# Nanobody variants against a Chitinophaga GIY-YIG nuclease family protein

The target was a GIY-YIG nuclease family protein from Chitinophaga.

Target sequence: MKSKKELKDAYRQMTFRMGVFRLRNKKDNRVWIHHSMDLDRAWNSVRLQLQSDRHPNAALQEDWNRLGEENFMYEIVEELEDTRDPAVDYKKEVQALYKLCLEELQPYQDRGYHQQKS

Starting nanobody, numbered sequentially rather than by an antibody scheme: EVQLVESGGGLVQPGGSLTLSCAASGFTSTPYFMAWYRQAPGKKRELVAGVTIGGSTDYMDSVKGRFTISRDNAKNSVYLQMNSLRAEDTAVYYCAAGVRRGKFRLYWGQGTLVTVSS

The two are predicted to dock like this:
């Protein structure tokens, strides 16, 4: 039986994949992108929201209801490397990476589900 | 080997100006993102200004109108013009470059000290 210390040490050695993901409509390639500190859990969380008619993006929710889950693809857009640097606020860096992905992908209008500000 | 070398730090009086420079080498392609971060004693490193390969810029609120970031993609260099310096701008300034190598990774320089004091 592993000690509590050994279990805590094993948990601390776990790495969480963090970064930016997208849900892509296979019919028209429109995307919805978002960030997560845990990319391995992000799909299940988003899928539960969509399956429950509770996703905050109304246009995405409408297309999901109309087209069905099989017409959407979960994809990693960009994963942020965890260098375990204590000087770095990785939550802020993931948010900054998300802003960079928004600028690159421009997921507005016929390209995606986001609303462009100004 | 990737290297980022900062220069231009020093002691300056309030209201003064400095220009920080950073030369990046060892990259196989032009970094998508280059930036200046700063770290005051006892605080986490924070983004001051960033610029993308396409020239899009972002600034922290407290430096808008006083600091200007620019880059020279041919030289893989990034510059920070700092005007109207204040005591609260005192920090170690770090050059950063973001590249894609399967994952998005930030590379850091060793830092250059800027002290604003009368």
């Amino acid at each position: 039986m592993k000690s509590k210390k050994e279990l805590k040490d094993a948990y601390r050695q776990m790495t969480f994949r963090m970064g930016v993901f997208r849900l892509r409509n296979k019919k028209d390639n429109r995307v919805w992108i978002h960030h997560s500190m845990d990319l391995d859990r992000a799909w299940n969380s988003v899928r539960l929201q969509l399956q429950s008619d509770r996703h905050p993006n109304a246009a995405l929710q409408e297309d999901w209801n109309r087209l069905g889950e099989e017409n959407f693809m979960y994809e990693i857009v960009e994963e942020l490397e965890d260098t375990r640097d204590p000087a770095v606020d990785y939550k802020k860096e993931v948010q900054a990476l998300y802003k960079l992905c928004l600028e690159e992908l421009q997921p507005y209008q016929d390209r995606g589900y986001h609303q462009q500000k100004s | 080997e990737v290297q980022l070398v900062e220069s231009g730090g020093g002691l300056v009086q309030p209201g003064g100006s400095l220009t920080l420079s950073c030369a990046a080498s060892g990259f196989t392609s032009t970094p998508y993102f280059m930036a200046w971060y700063r770290q005051a004693p006892g605080k986490k490193r924070e983004l001051v200004a960033g610029v993308t390969i396409g020239g899009s810029t972002d600034y922290m609120d407290s430096v808008k109108g006083r600091f200007t970031i620019s880059r020279d993609n041919a030289k893989n260099s990034v510059y920070l013009q700092m005007n109207s310096l204040r005591a609260e701008d005192t920090a170690v300034y770090y050059c950063a470059a973001g590249v894609r190598r399967g994952k998005f990774r930030l590379y850091w320089g060793q830092g250059t000290l800027v002290t604003v004091s009368s």

All structures and binding effects here were computed, not measured.

## CDR3 and the target's acidic strand

The first design carried p.Arg105Tyr in CDR3, where the arginine lay against target Glu81 and formed a salt bridge with it. With this edit installed, the nanobody was predicted to be an inferior binder. No reliable bound arrangement emerged, but tyrosine cannot supply a positive charge, so losing the salt bridge was a plausible cause.

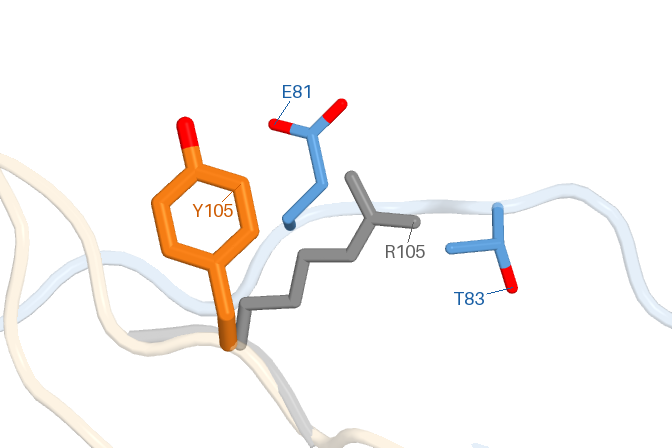
The p.Arg105Tyr edit, with the old side chain in gray, the new one in orange, and target Glu81 and Thr83 in blue. Dashes in these pictures mark polar contacts in a single prediction; only those that persist from model to model count as bonds in the text.

Next door, p.Phe104Ala removed a ring that touched target Glu78 and Leu97, at a position whose backbone hydrogen-bonded to the backbone of target Glu79 and Glu81. When it was introduced into the parent sequence (the best so far, here still the start), predicted binding was greatly weakened. The complex could not be modelled with confidence. A methyl group was probably too small to fill the ring's space.

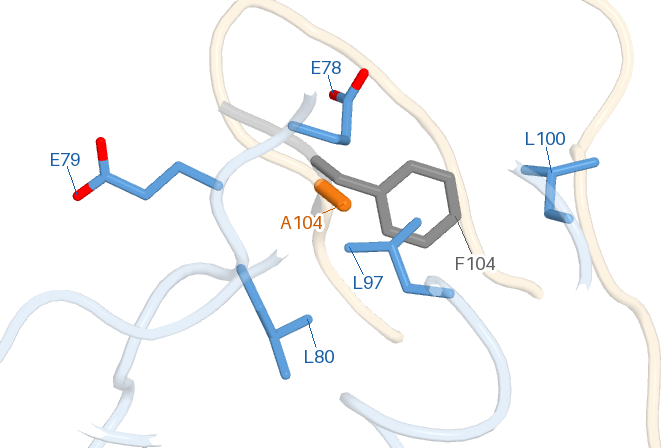
The p.Phe104Ala edit beside target Glu78, Glu79, Leu80, Leu97 and Leu100.

The edit p.Phe104Tyr added a hydroxyl to that same ring beside target Glu78 and Leu97. Next to the parent sequence, this variant was predicted to bind far better, and it became the new parent. Tyr104 kept the earlier contacts and also reached target Leu80. It may have fitted the site more snugly, although no hydrogen bond from its hydroxyl to the target appeared.

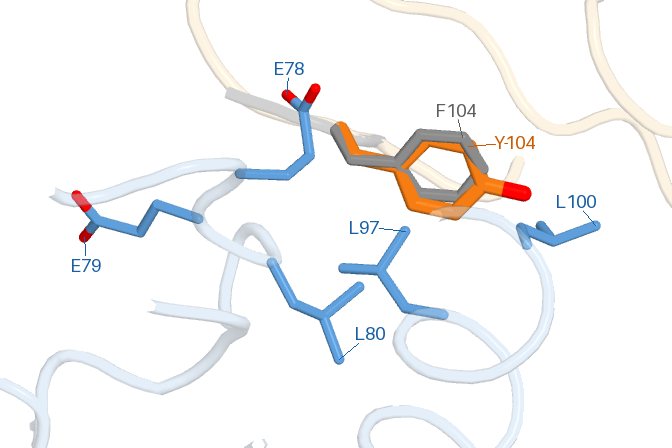
The p.Phe104Tyr edit with target Glu78, Leu80 and Leu97 among its neighbors.

## CDR1 and CDR3 around target Leu100

In CDR1, p.Phe33Tyr changed a ring that rested on Leu100 of the target helix. This design was expected to bind about as tightly as the parent sequence and was not carried forward. Tyr33 still met Leu100, suggesting that the shared ring made the contact and the hydroxyl added little.

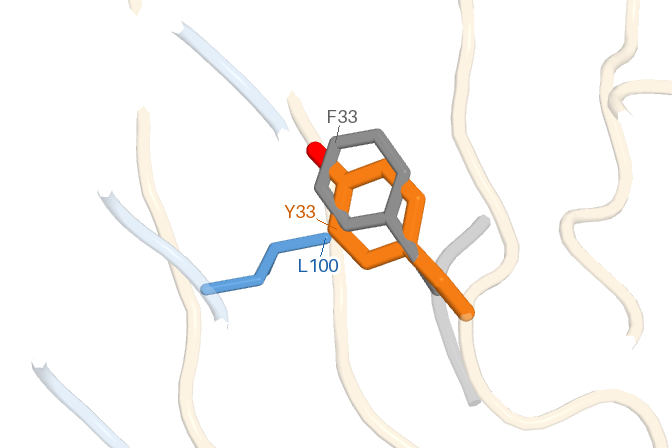
The p.Phe33Tyr edit next to target Leu100.

The neighboring edit, p.Tyr32Leu, replaced another ring touching target Leu100. Following this change, modelled binding was enhanced, and Leu32 joined the parent sequence. The leucine held on to Leu100 while contacts shifted around it: binder Tyr104 reached Leu100, binder Phe33 lost it, and binder Thr52 gained a hydrogen bond to target Glu103. The benefit may have come from this resettling along the helix.

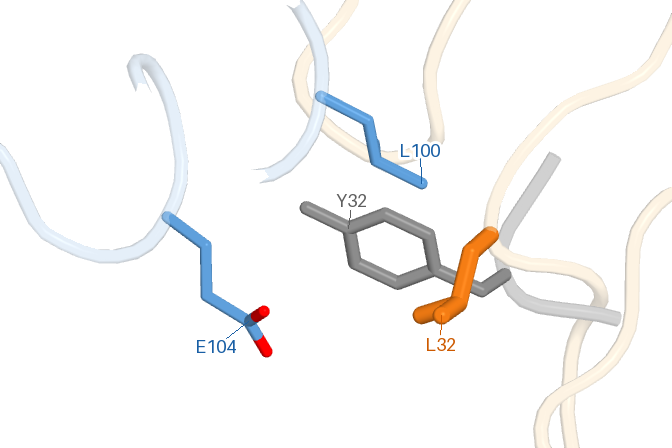
The p.Tyr32Leu edit near target Leu100 and Glu104.

On that background, p.Tyr104Phe took the hydroxyl off the CDR3 ring, which now contacted target Glu78, Leu80, Leu97 and Leu100. The predicted effect was detrimental, so Tyr104 stayed. Phenylalanine touched the same residues and kept the backbone hydrogen bonds. Tyrosine had thus been preferred in two backgrounds, for a reason the contacts did not reveal.

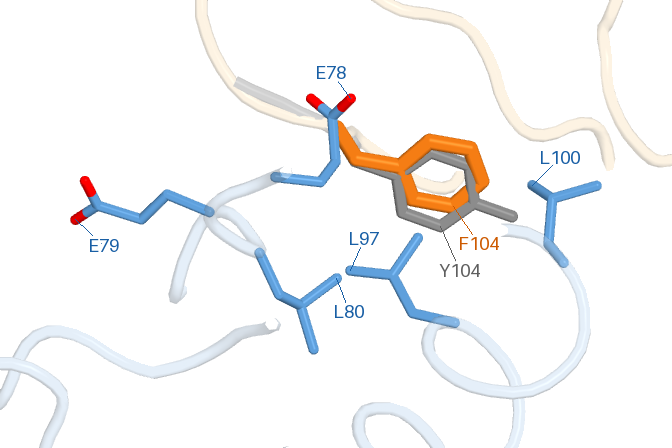
The p.Tyr104Phe edit among target Glu78, Glu79, Leu80, Leu97 and Leu100.

## Target Glu103, Glu104 and their surroundings

Elsewhere in CDR3, p.Arg100Phe replaced an arginine that leaned on target Glu78 and formed salt bridges with both Glu78 and Glu104. With it installed, the design was a far inferior binder in the predictions. Phe100 still touched Glu78, but the salt bridges were gone, as was binder Tyr104's contact with Glu78. A neutral ring was presumably a poor partner for two carboxylates.

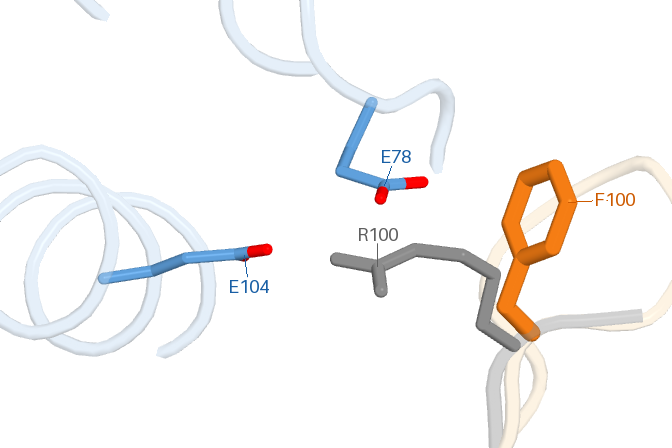
The p.Arg100Phe edit with target Glu78 and Glu104.

In CDR2, p.Gly54Ser added a small polar side chain where glycine only grazed target Glu103. Introducing it left predicted binding essentially unchanged, and the parent sequence kept Gly54. Ser54 hydrogen-bonded to Glu103, while contact with target Leu100 passed from binder Leu32 to Phe33. The new bond may have done little more than replace one to water.

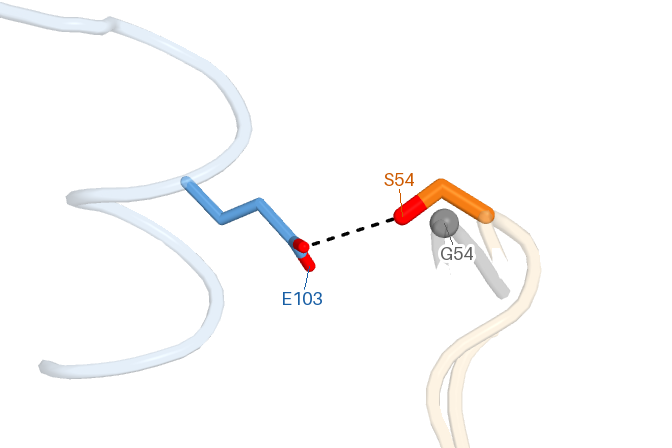
The p.Gly54Ser edit beside target Glu103.

Also in CDR2, p.Ser56Gly removed a side chain that hydrogen-bonded to target Glu103. Compared with the parent sequence, the variant was computed to bind about equally well, and Ser56 was retained. Gly56 made only marginal contact with Glu103, so that bond appeared to be dispensable.

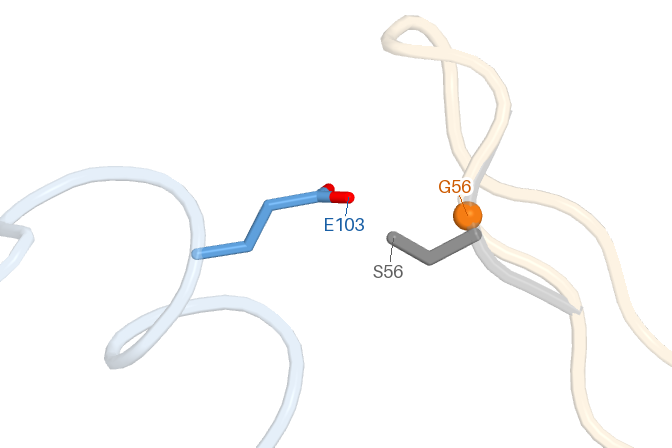
The p.Ser56Gly edit beside target Glu103.

The design p.Leu32Trp/p.Thr52Ser changed CDR1 and CDR2 together. Binder Leu32 had touched target Leu100, while Thr52 had touched target Leu100 and Glu103 and hydrogen-bonded to the latter. Following these edits, predicted binding was enhanced, and both entered the parent sequence.

Trp32 spread across target Glu78, Leu97, Leu100, Cys101 and Glu104, and Ser52 kept just the hydrogen bond. Binder Phe33 regained Leu100, while binder Arg100 and Tyr104 no longer pressed against Glu78, although the arginine's salt bridge survived. The broad indole surface was a plausible source of the gain, but neither edit was tested alone, so the credit belonged to the pair.

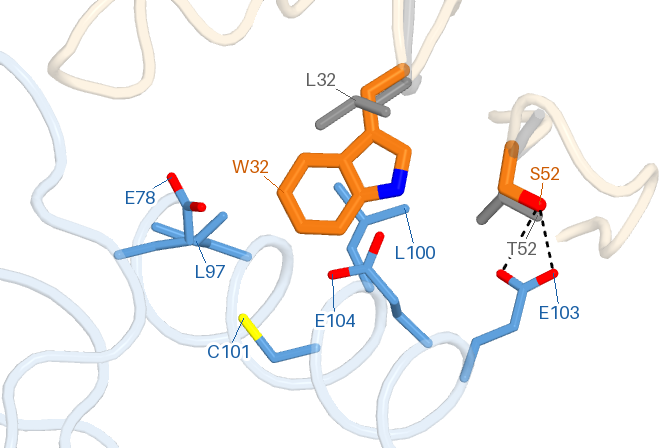
The p.Leu32Trp/p.Thr52Ser edits with target Glu78, Leu97, Leu100, Cys101, Glu103 and Glu104.

## CDR3 between the strand and the helix

The edit p.Tyr104Lys put a flexible, positive side chain where the ring had contacted target Leu80, Leu97 and Leu100. Its computed effect was strongly detrimental, and the model gave no dependable placement for the binder. Despite the glutamates nearby, this side chain's partners were leucines, which would probably accommodate a charged amine poorly.

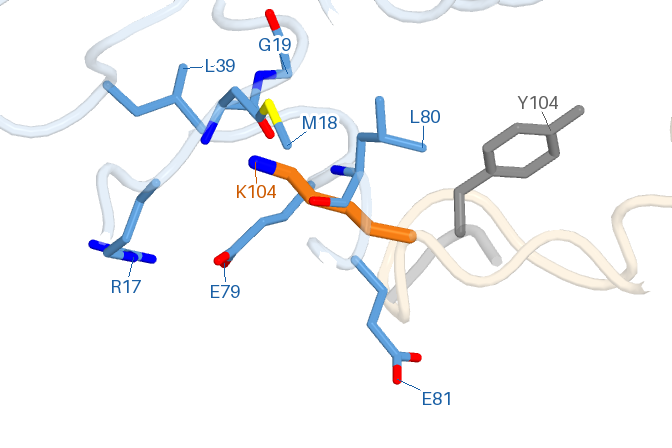
The p.Tyr104Lys variant laid onto the parent's pose, with target residues including Glu79, Leu80 and Glu81.

In p.Tyr104His/p.Leu106Phe, the same tyrosine among the target leucines was changed along with binder Leu106, which lay against target Glu93. With both installed, the nanobody was predicted to be a far inferior binder. Its bound position was too uncertain to read contacts from. The smaller, more polar histidine may have suited the leucines badly, or Phe106 may have been too bulky; the design could not separate the two.

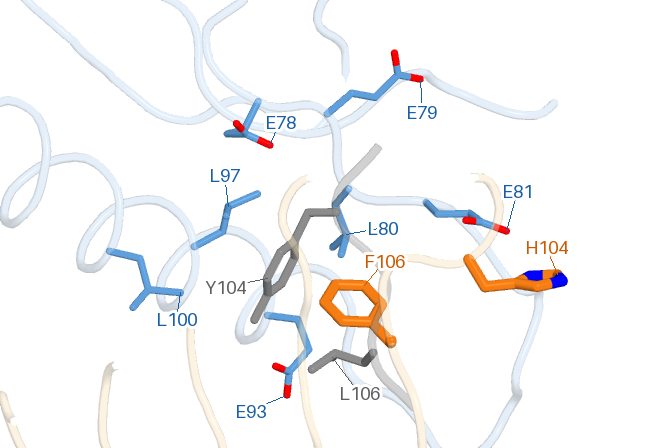
The p.Tyr104His/p.Leu106Phe variant laid onto the parent's pose, near target Leu80, Glu93, Leu97 and Leu100.

With p.Arg100Tyr, a hydroxyl-bearing ring replaced the arginine bridging target Glu78 and Glu104. When it was introduced into the parent sequence, predicted binding was greatly weakened, and no trustworthy complex emerged. Both aromatic replacements had fared badly here, which pointed to a need for positive charge that a hydroxyl could not meet.

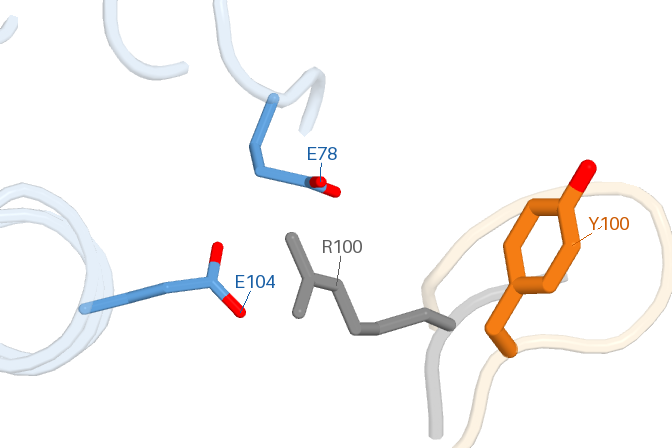
The p.Arg100Tyr variant laid onto the parent's pose, with target Glu78 and Glu104.

## The CDR2 edge and the leucine patch

The edit p.Gly54Glu placed an acid where glycine had only brushed target Glu103. This design was expected to bind much like the parent sequence and was not adopted. Glu54 rested against Glu103, bringing like charges close together. Added contact may have offset the repulsion, or, as the serine variant also suggested, this position simply mattered little.

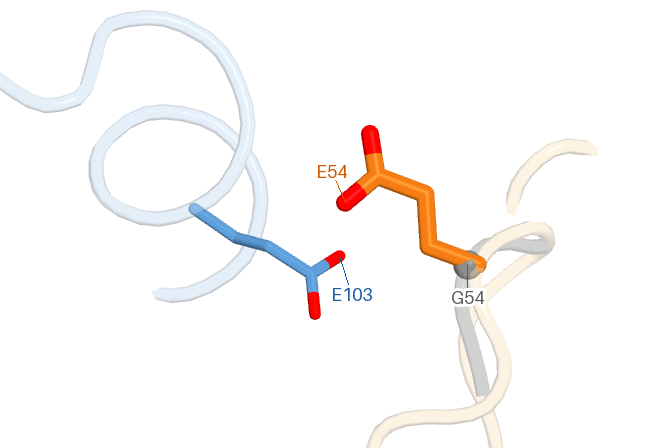
The p.Gly54Glu edit next to target Glu103.

The design p.Gly55Phe/p.Tyr104Ile altered a CDR2 glycine at the fringe of target Glu103 and the tyrosine on the target's leucine patch. Next to the parent sequence, it was predicted to bind far worse. Phe55 found no consistent partner, while Ile104 kept the backbone hydrogen bonds and touched target Glu78, Leu80 and Leu97, but not Leu100. Binder Leu106 reached target Leu80, but Trp32 lost target Cys101, and framework Arg45 lost a salt bridge to target Asp85. A branched side chain may have stood in poorly for the flat ring, though replacing the glycine could also have strained CDR2.

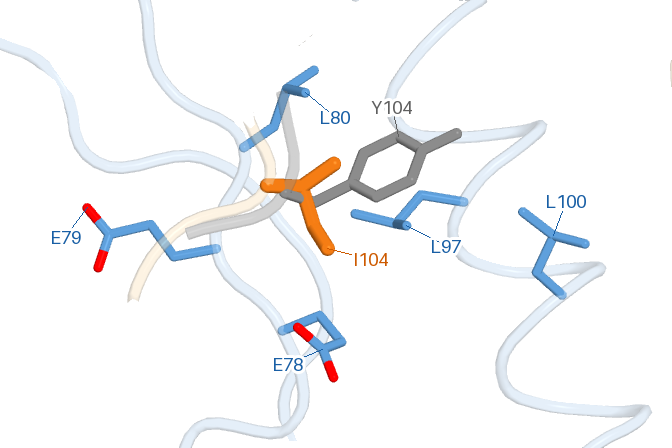
The p.Tyr104Ile edit among target Glu78, Glu79, Leu80, Leu97 and Leu100.

With p.Tyr104Asn, a short amide replaced the ring touching target Leu80, Leu97 and Leu100. The effect on predicted binding was strongly detrimental, and the binder could not be placed reliably. Asparagine was probably both too small and too polar to cover those leucines.

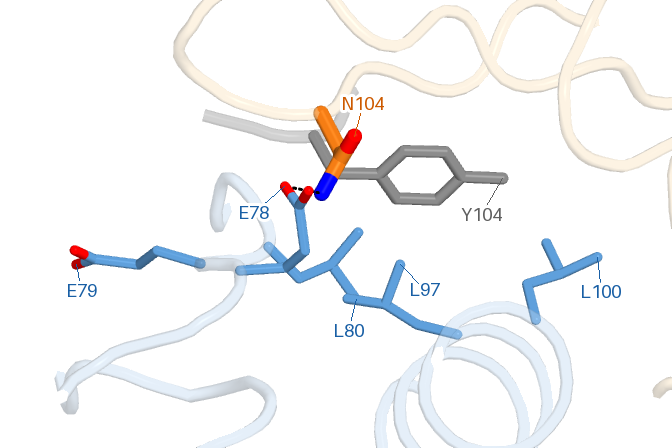
The p.Tyr104Asn edit with target Glu78, Glu79, Leu80, Leu97 and Leu100.

## What the target wants across the interface

The best design overall differed from the start by p.Tyr32Trp/p.Thr52Ser/p.Phe104Tyr. It was predicted to bind far better than the starting nanobody, and its interface was modelled with confidence.

Final sequence: EVQLVESGGGLVQPGGSLTLSCAASGFTSTPWFMAWYRQAPGKKRELVAGVSIGGSTDYMDSVKGRFTISRDNAKNSVYLQMNSLRAEDTAVYYCAAGVRRGKYRLYWGQGTLVTVSS

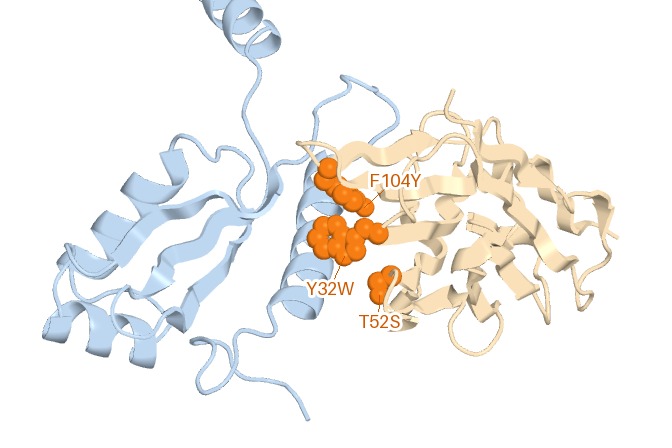
The whole final complex, with the target in pale blue, the binder in pale orange and the side chains that differ from the start as orange spheres.

The predictions favored a large aromatic residue at binder position 104, preferably tyrosine, covering target Leu80, Leu97 and Leu100 while its backbone paired with Glu79 and Glu81. Around it they favored positive charges: Arg100 for target Glu78 and Glu104, and Arg105 for target Glu81. Along the helix, they preferred a broad Trp32 together with a small, hydrogen-bonding Ser52.

Other modelled contacts were never tested individually. Binder Lys103 paired with target Glu79 and Asp58 with target Lys99, while Tyr37 and Leu106 met target Glu93. Framework Lys44, Arg45 and Trp108 held the target loop from Asp85 to Asp89.

The edits tried at binder positions 33, 54 and 56 made little predicted difference, even when a hydrogen bond came or went. The changes to avoid, by these predictions, were trading Arg100 or Arg105 for a neutral ring and putting a small or charged side chain at position 104.